# Point mutations in a minibinder against a cellobiose-specific PTS IIA component

The target is the cellobiose-specific IIA component of a Bacillota phosphotransferase system (PTS): MLDLEQLNEISMQIILNAGDARAIIEEVIVCIEEGNFEEAEEKMSEAKKKISFAHSSQTKAIQGEAMGDKLPYSVLFAHAQDTLMVVMSELNTTRRLMKLFKKYDKR

The starting design is a 90-residue minibinder: VSARFDPSSEASQRWFRRIVASGVELLDAVGAPPVTEEEMERALRELVELAGGDVARASRYDLSVRELVIDEGLTLREAVEEVKRQVRAQ

Modelled complex:
Amino acid sequence: MLDLEQLNEISMQIILNAGDARAIIEEVIVCIEEGNFEEAEEKMSEAKKKISFAHSSQTKAIQGEAMGDKLPYSVLFAHAQDTLMVVMSELNTTRRLMKLFKKYDKR
Amino acid sequence: VSARFDPSSEASQRWFRRIVASGVELLDAVGAPPVTEEEMERALRELVELAGGDVARASRYDLSVRELVIDEGLTLREAVEEVKRQVRAQ
């Protein structure tokens, strides 16, 4: 069963990796604006890996629920989960925008 | 002592549902081929069986499956079969 300190450590891992992904997503958007779709794809792949790692950290935190363990209340963990959700939505939206821009790029 | 998945336990079922939902959400966000909850449920059930009911081991298998889909571009089914192959070769 996780204690509050352990949960907060996991929460920081989630926040840091989600933040890294968000920064990379901003770079993807710039690449799309410049028409550099190959570079945008490479950066998109990097962002996906950061999100995957953040997501795996969240999965580890909830593992104890299978045994009936309850997580302590943590404002930081709630924030971490919200942050990850927002960044995942940003990734999905950016991925869809890239698809649309590639489709309409008729040079 | 490793925790074991108990189908009759509400706690085990709650964990199972959360892992399934998280998998569908993650794969959708990264642009993997669409996966239904039923497909993810089947995959997770197979991984729990592969783990002999050990929740920690099933969780590691599940993470490996997601990594194969995201990093290697496998479909969910391909990733599950690859993890089974790796485990059975040990």

The site is mostly helical. Binder helix 1 lies across the target's Lys48, His55, Ile62, Glu65, Ala66 and Met88, while binder helix 3 meets Ser56, Gln63 and Ala66. All structures and binding effects here are computed, not measured. Each round tests one mutation on the working design, meaning the best variant so far.

## Round 1: G31K

Binder Gly31, in the loop after helix 1, only grazes target Arg95. Due to G31K, the predicted interaction is undermined, so glycine stays.

The variant has no reliable bound pose to inspect. Lysine may be repelled by Arg95, or the loop may need glycine's backbone freedom.

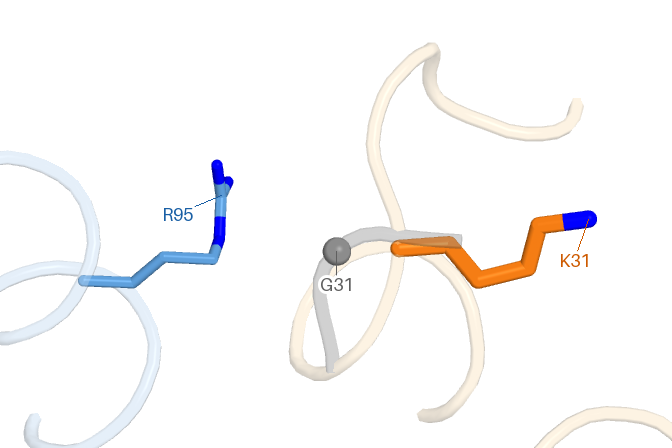
G31K beside target Arg95, with the old residue in gray, the new one in orange and the target's residues in blue. In every panel, a dashed line is a polar contact in that particular model; some don't hold up in repeat predictions, and the text doesn't count them.

## Round 2: V30I

Binder Val30 ends helix 1, resting against target Lys48 and hydrogen bonding to it through the backbone. When introduced into this binder, V30I is predicted to impair binding, and it is dropped.

No dependable placement emerges, so the contacts cannot explain the loss. Isoleucine's particular shape may fit poorly here.

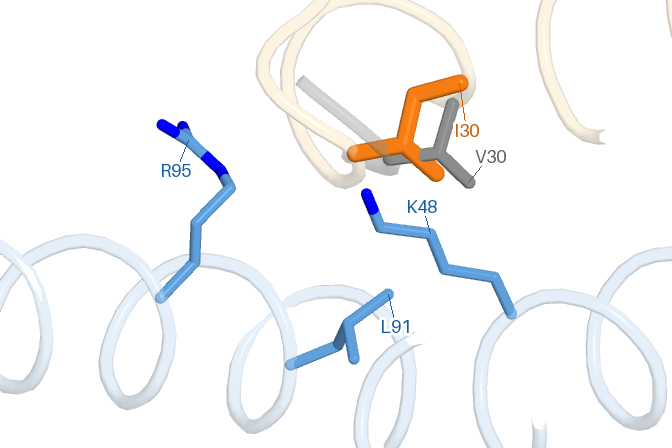
V30I with target Lys48, Leu91 and Arg95.

## Round 3: L26Y

Binder Leu26, on helix 1, sits against target His55 and Met88. Once L26Y is in place, the binder is expected to hold the target more loosely, so leucine remains.

The modelled complex is uncertain. Plausibly, a rigid ring tipped with a hydroxyl is hard to accommodate where leucine fits.

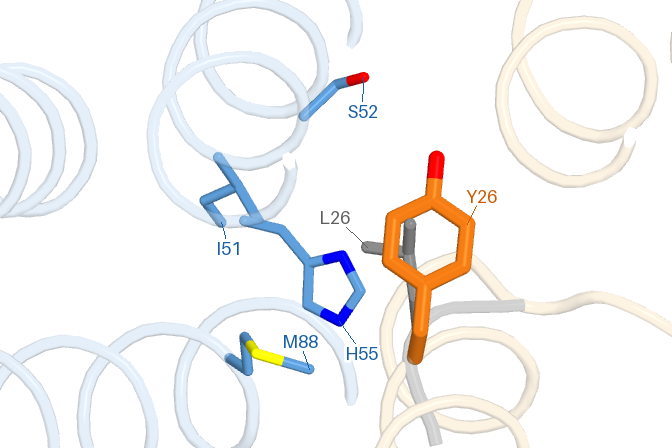
L26Y with target Ile51, Ser52, His55 and Met88.

## Round 4: D28N

Binder Asp28, late in helix 1, makes glancing contact with target Asn92, Arg95 and Arg96. D28N weakens the computed interaction and is set aside.

The new contacts cannot be assigned with confidence. Asparagine keeps roughly the same shape without the charge, which suggests that attraction to the arginines matters.

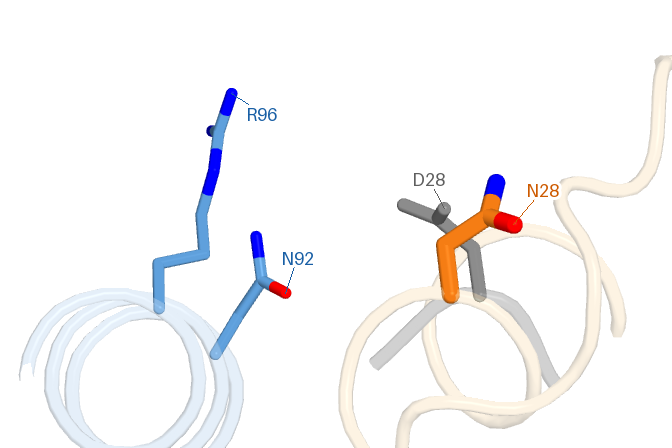
D28N with target Asn92 and Arg96.

## Round 5: D28L

The same Asp28, at the fringe of target Asn92, Arg95 and Arg96, now becomes leucine. In this binder, D28L impairs predicted binding and is not kept.

Again the binder finds no convincing pose. A hydrocarbon side chain offers neither charge nor hydrogen bonds, probably a poor match for this polar patch.

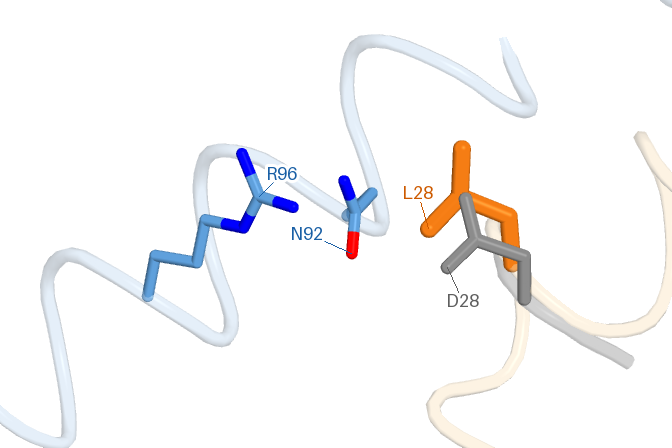
D28L with target Asn92 and Arg96.

## Round 6: I70D

Binder Ile70, on helix 3, brushes target Lys48 and Ser52. With I70D in place, the binder is predicted to bind more loosely, so isoleucine stays.

Aspartate could in principle pair with Lys48, but there is no trustworthy pose to show it. Losing a hydrophobic side chain for a poor helix former may unsettle the binder itself.

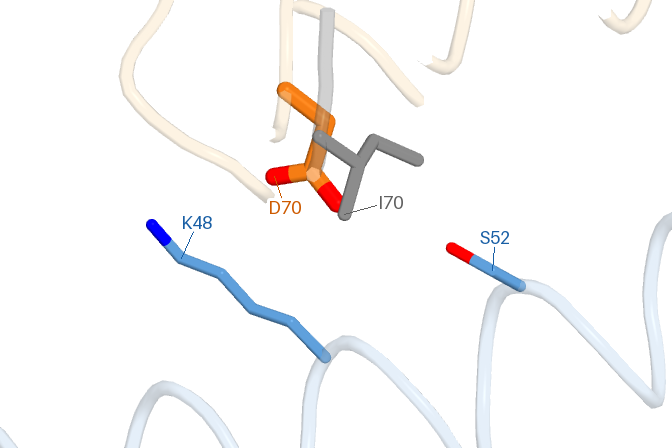
I70D with target Lys48 and Ser52.

## Round 7: V30S

Binder Val30, with its packing and backbone hydrogen bond to target Lys48, becomes a small polar serine. Due to V30S, the modelled interaction suffers, and valine is retained.

The bound arrangement is unresolved. Serine could make the same backbone bond, so lost nonpolar surface is a likelier cause.

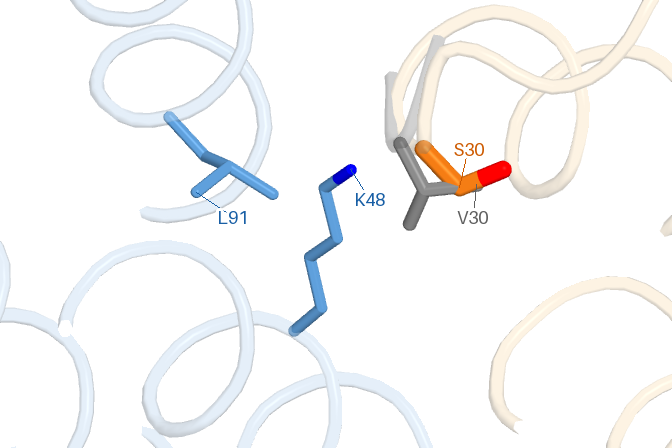
V30S laid onto the earlier design's pose, with target Lys48 and Leu91.

## Round 8: D28R

This mutation reverses the charge of binder Asp28, which lightly touches target Asn92, Arg95 and Arg96. When introduced, D28R is expected to impair binding, so aspartate stays.

No firm pose results, though repulsion from the target's arginines is plausible. Asparagine, leucine and arginine all remove the carboxylate, the simplest explanation for their shared outcome.

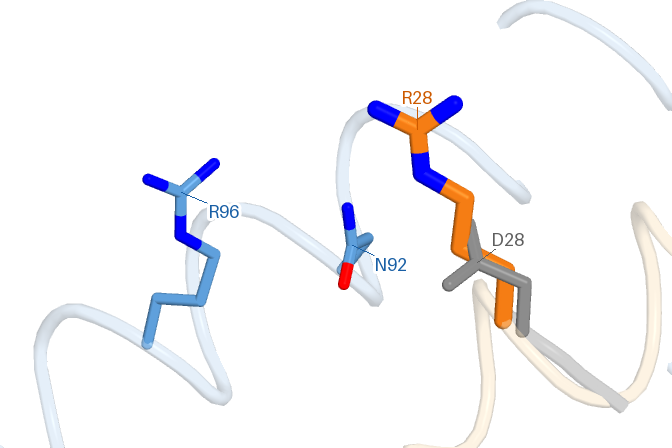
D28R with target Asn92 and Arg96.

## Round 9: V1S

Binder Val1 sits in the N-terminal loop without any lasting target contact. Once V1S is made, the binder is predicted to bind more tightly, and this variant becomes the working design.

Ser1 has no steady contact either. Elsewhere, binder Arg18 gains a hydrogen bond to target Gln81 and the backbone of binder Ala29 gains one to Arg95, while binder Ser59 loses its bond to Gln63. Serine may suit an exposed terminus, but how it would cause these shifts is unclear.

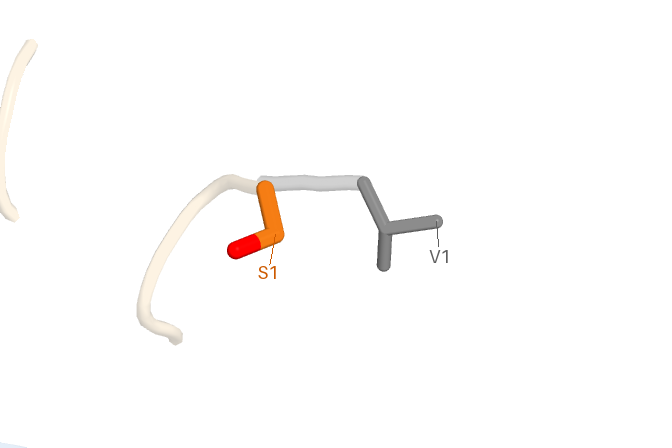
V1S, with no target residue close enough to draw.

## Round 10: V30F

Binder Val30, still packed against target Lys48 and bonded to it through the backbone, becomes phenylalanine. V30F leaves the predicted interaction essentially undisturbed, and the working design keeps valine.

Phe30 reaches target Lys48, Ile51 and Leu91, but the backbone hydrogen bond is gone, so wider packing may offset the lost bond. Size alone therefore seems not to explain V30I, although that mutation was tested without Ser1.

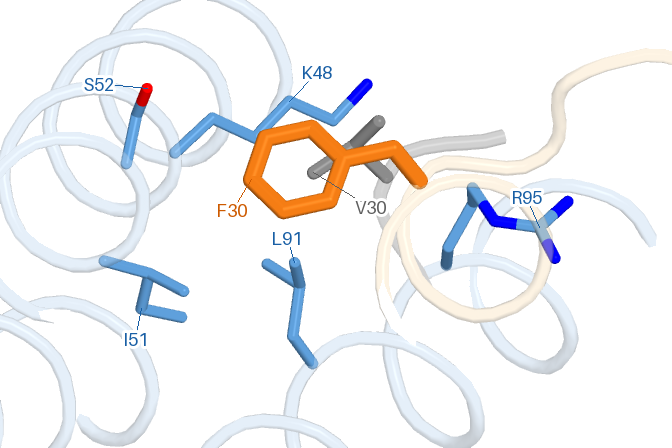
V30F with target Lys48, Ile51, Ser52, Leu91 and Arg95.

## Round 11: D62L

Binder Asp62, on helix 3, has no persistent contact with the target. When introduced into this binder, D62L greatly improves predicted binding, and it joins V1S in the working design.

Leu62 also makes no steady target contact. However, binder Asp28 now hydrogen bonds to target Asn92, binder Val55 packs against Met67, and binder Ser59 recovers its bond to Gln63. Leucine favors helices much more than aspartate does, so it may steady helix 3 and help position the binding face.

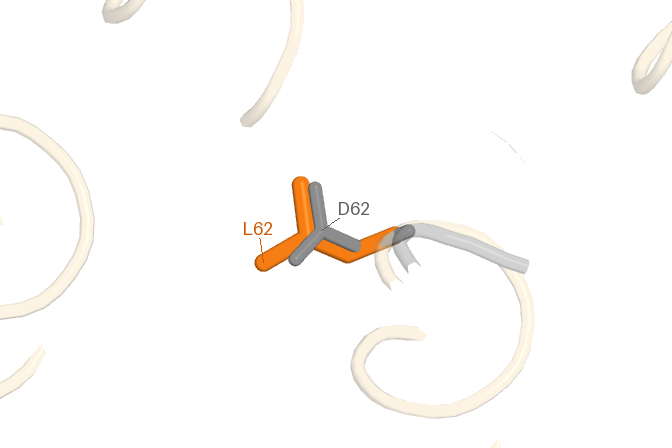
D62L, with no target residue near enough to be shown.

## Round 12: R66Y

In the working design, Arg66 on binder helix 3 hydrogen bonds to target His55 and Thr59. With R66Y in place, the binder is expected to bind far more loosely, so arginine remains.

Tyr66 leans on His55 but makes neither bond. Binder Ser22 gains a hydrogen bond to His55, while binder Leu26 loses its packing against Met88. The ring apparently cannot replace arginine's reach and multiple hydrogen bond donors.

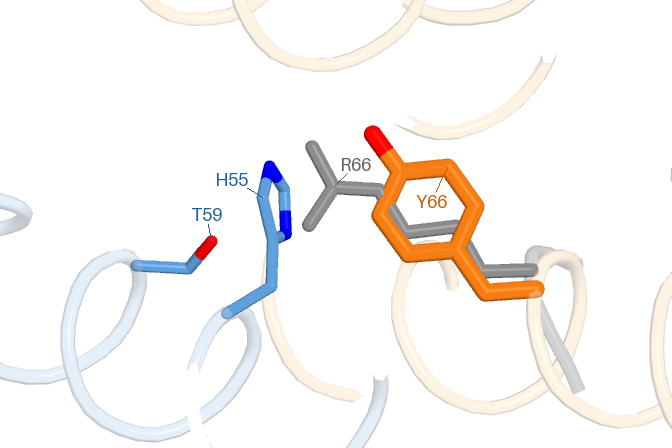
R66Y with target His55 and Thr59.

## Round 13: A11Y

Binder Ala11, early in helix 1, skims target Glu65, Ala66, Met67 and Gly68. Due to A11Y, the computed interaction is undermined, and alanine stays.

Tyr11 does pack against Met67 and Gly68, so the contacts do not explain the decline. A bulky ring at the rim may cost more to accommodate than it returns.

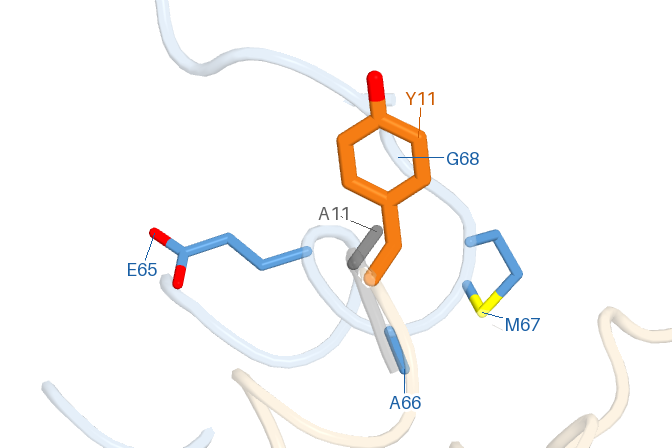
A11Y with target Glu65, Ala66, Met67 and Gly68.

## Round 14: W15Y

Binder Trp15, on helix 1, lies against target Gln63 and Ala66 in the working design. Introduced here, W15Y severely impairs predicted binding and is discarded.

Tyr15 touches target Ile62, Gln63, Glu65 and Ala66, yet packing is lost between binder Ile19 and target Ile62, and between binder Leu63 and target Thr59. The smaller ring may change how both helices seat, at the expense of neighboring contacts.

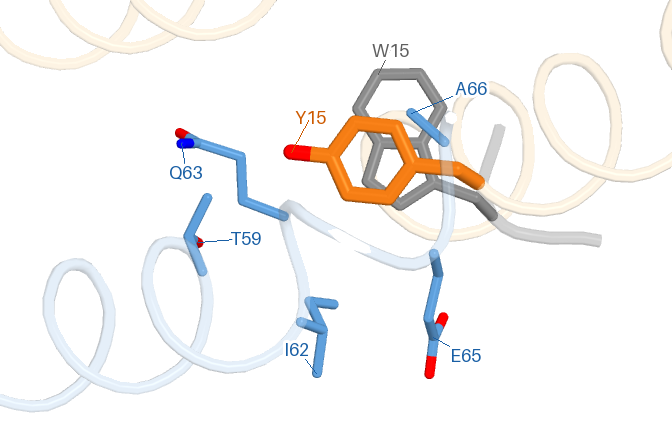
W15Y with target Thr59, Ile62, Gln63, Glu65 and Ala66.

## Round 15: R66F

Binder Arg66, the hydrogen bonding partner of target His55 and Thr59, now becomes phenylalanine. Once R66F is made, the modelled binding is much looser, and arginine is kept.

Phe66 scarcely reaches His55. As with tyrosine, binder Ser22 gains a bond to His55 and binder Leu26 loses its packing against Met88. Binder Asp28 also loses its hydrogen bond to Asn92 and its salt bridge with Arg96. Both aromatic variants suggest that arginine's polar bonds help align the wider interface.

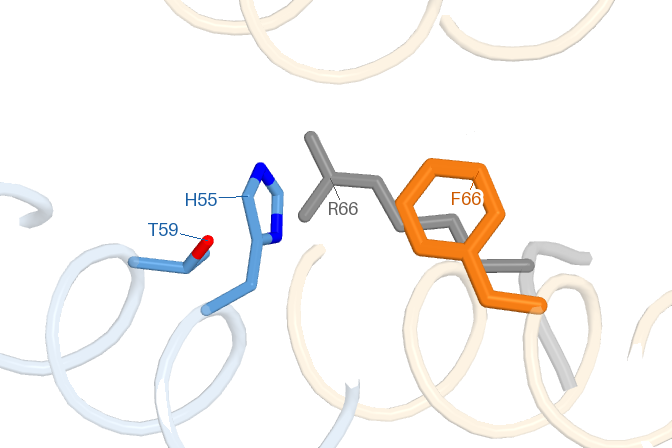
R66F with target His55 and Thr59.

## Round 16: S59V

Binder Ser59, on helix 3, hydrogen bonds to target Gln63. Due to S59V, the predicted interaction is reinforced, and the mutation is carried forward.

Val59 packs against Gln63 instead. The serine bond, which comes and goes between variants, may be worth little in competition with water, whereas valine can cover the nonpolar part of the glutamine.

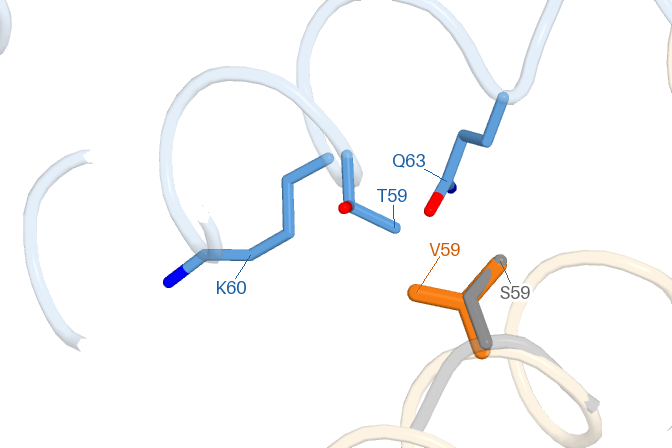
S59V with target Thr59, Lys60 and Gln63.

## The final design: V1S/S59V/D62L

The best design overall is V1S/S59V/D62L: SSARFDPSSEASQRWFRRIVASGVELLDAVGAPPVTEEEMERALRELVELAGGDVARAVRYLLSVRELVIDEGLTLREAVEEVKRQVRAQ

It is predicted to bind far better than the start, and its interface is modelled with confidence.

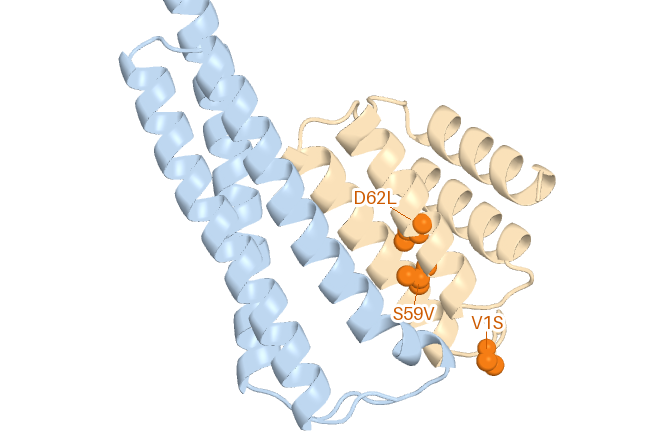
The whole final complex, with the target in pale blue, the binder in pale orange and the side chains changed by V1S/S59V/D62L as orange spheres.

## What this target wants from a binder

The predictions favor tryptophan at binder position 15, against target Gln63, Glu65 and Ala66, and arginine at 66, bonded to His55 and Thr59. Replacing either brings the largest predicted losses. Along helix 1, they favor leucine at 26 beside target His55, aspartate at 28 near Asn92 and the arginines, and valine or phenylalanine at 30 against Lys48. Binder Arg18 forms a salt bridge with target Glu65, and binder Ile19 and Leu63 add packing, but these positions were not varied.

On helix 3, the predictions prefer valine to serine at 59, facing target Gln63. Away from the interface, they favor leucine at binder position 62 strongly, and serine at 1 as well.

The changes to avoid, by the same predictions, are tyrosine at binder positions 11, 15 or 26, tyrosine or phenylalanine at 66, removal of the negative charge at 28, isoleucine or serine at 30, lysine at 31 and aspartate at 70.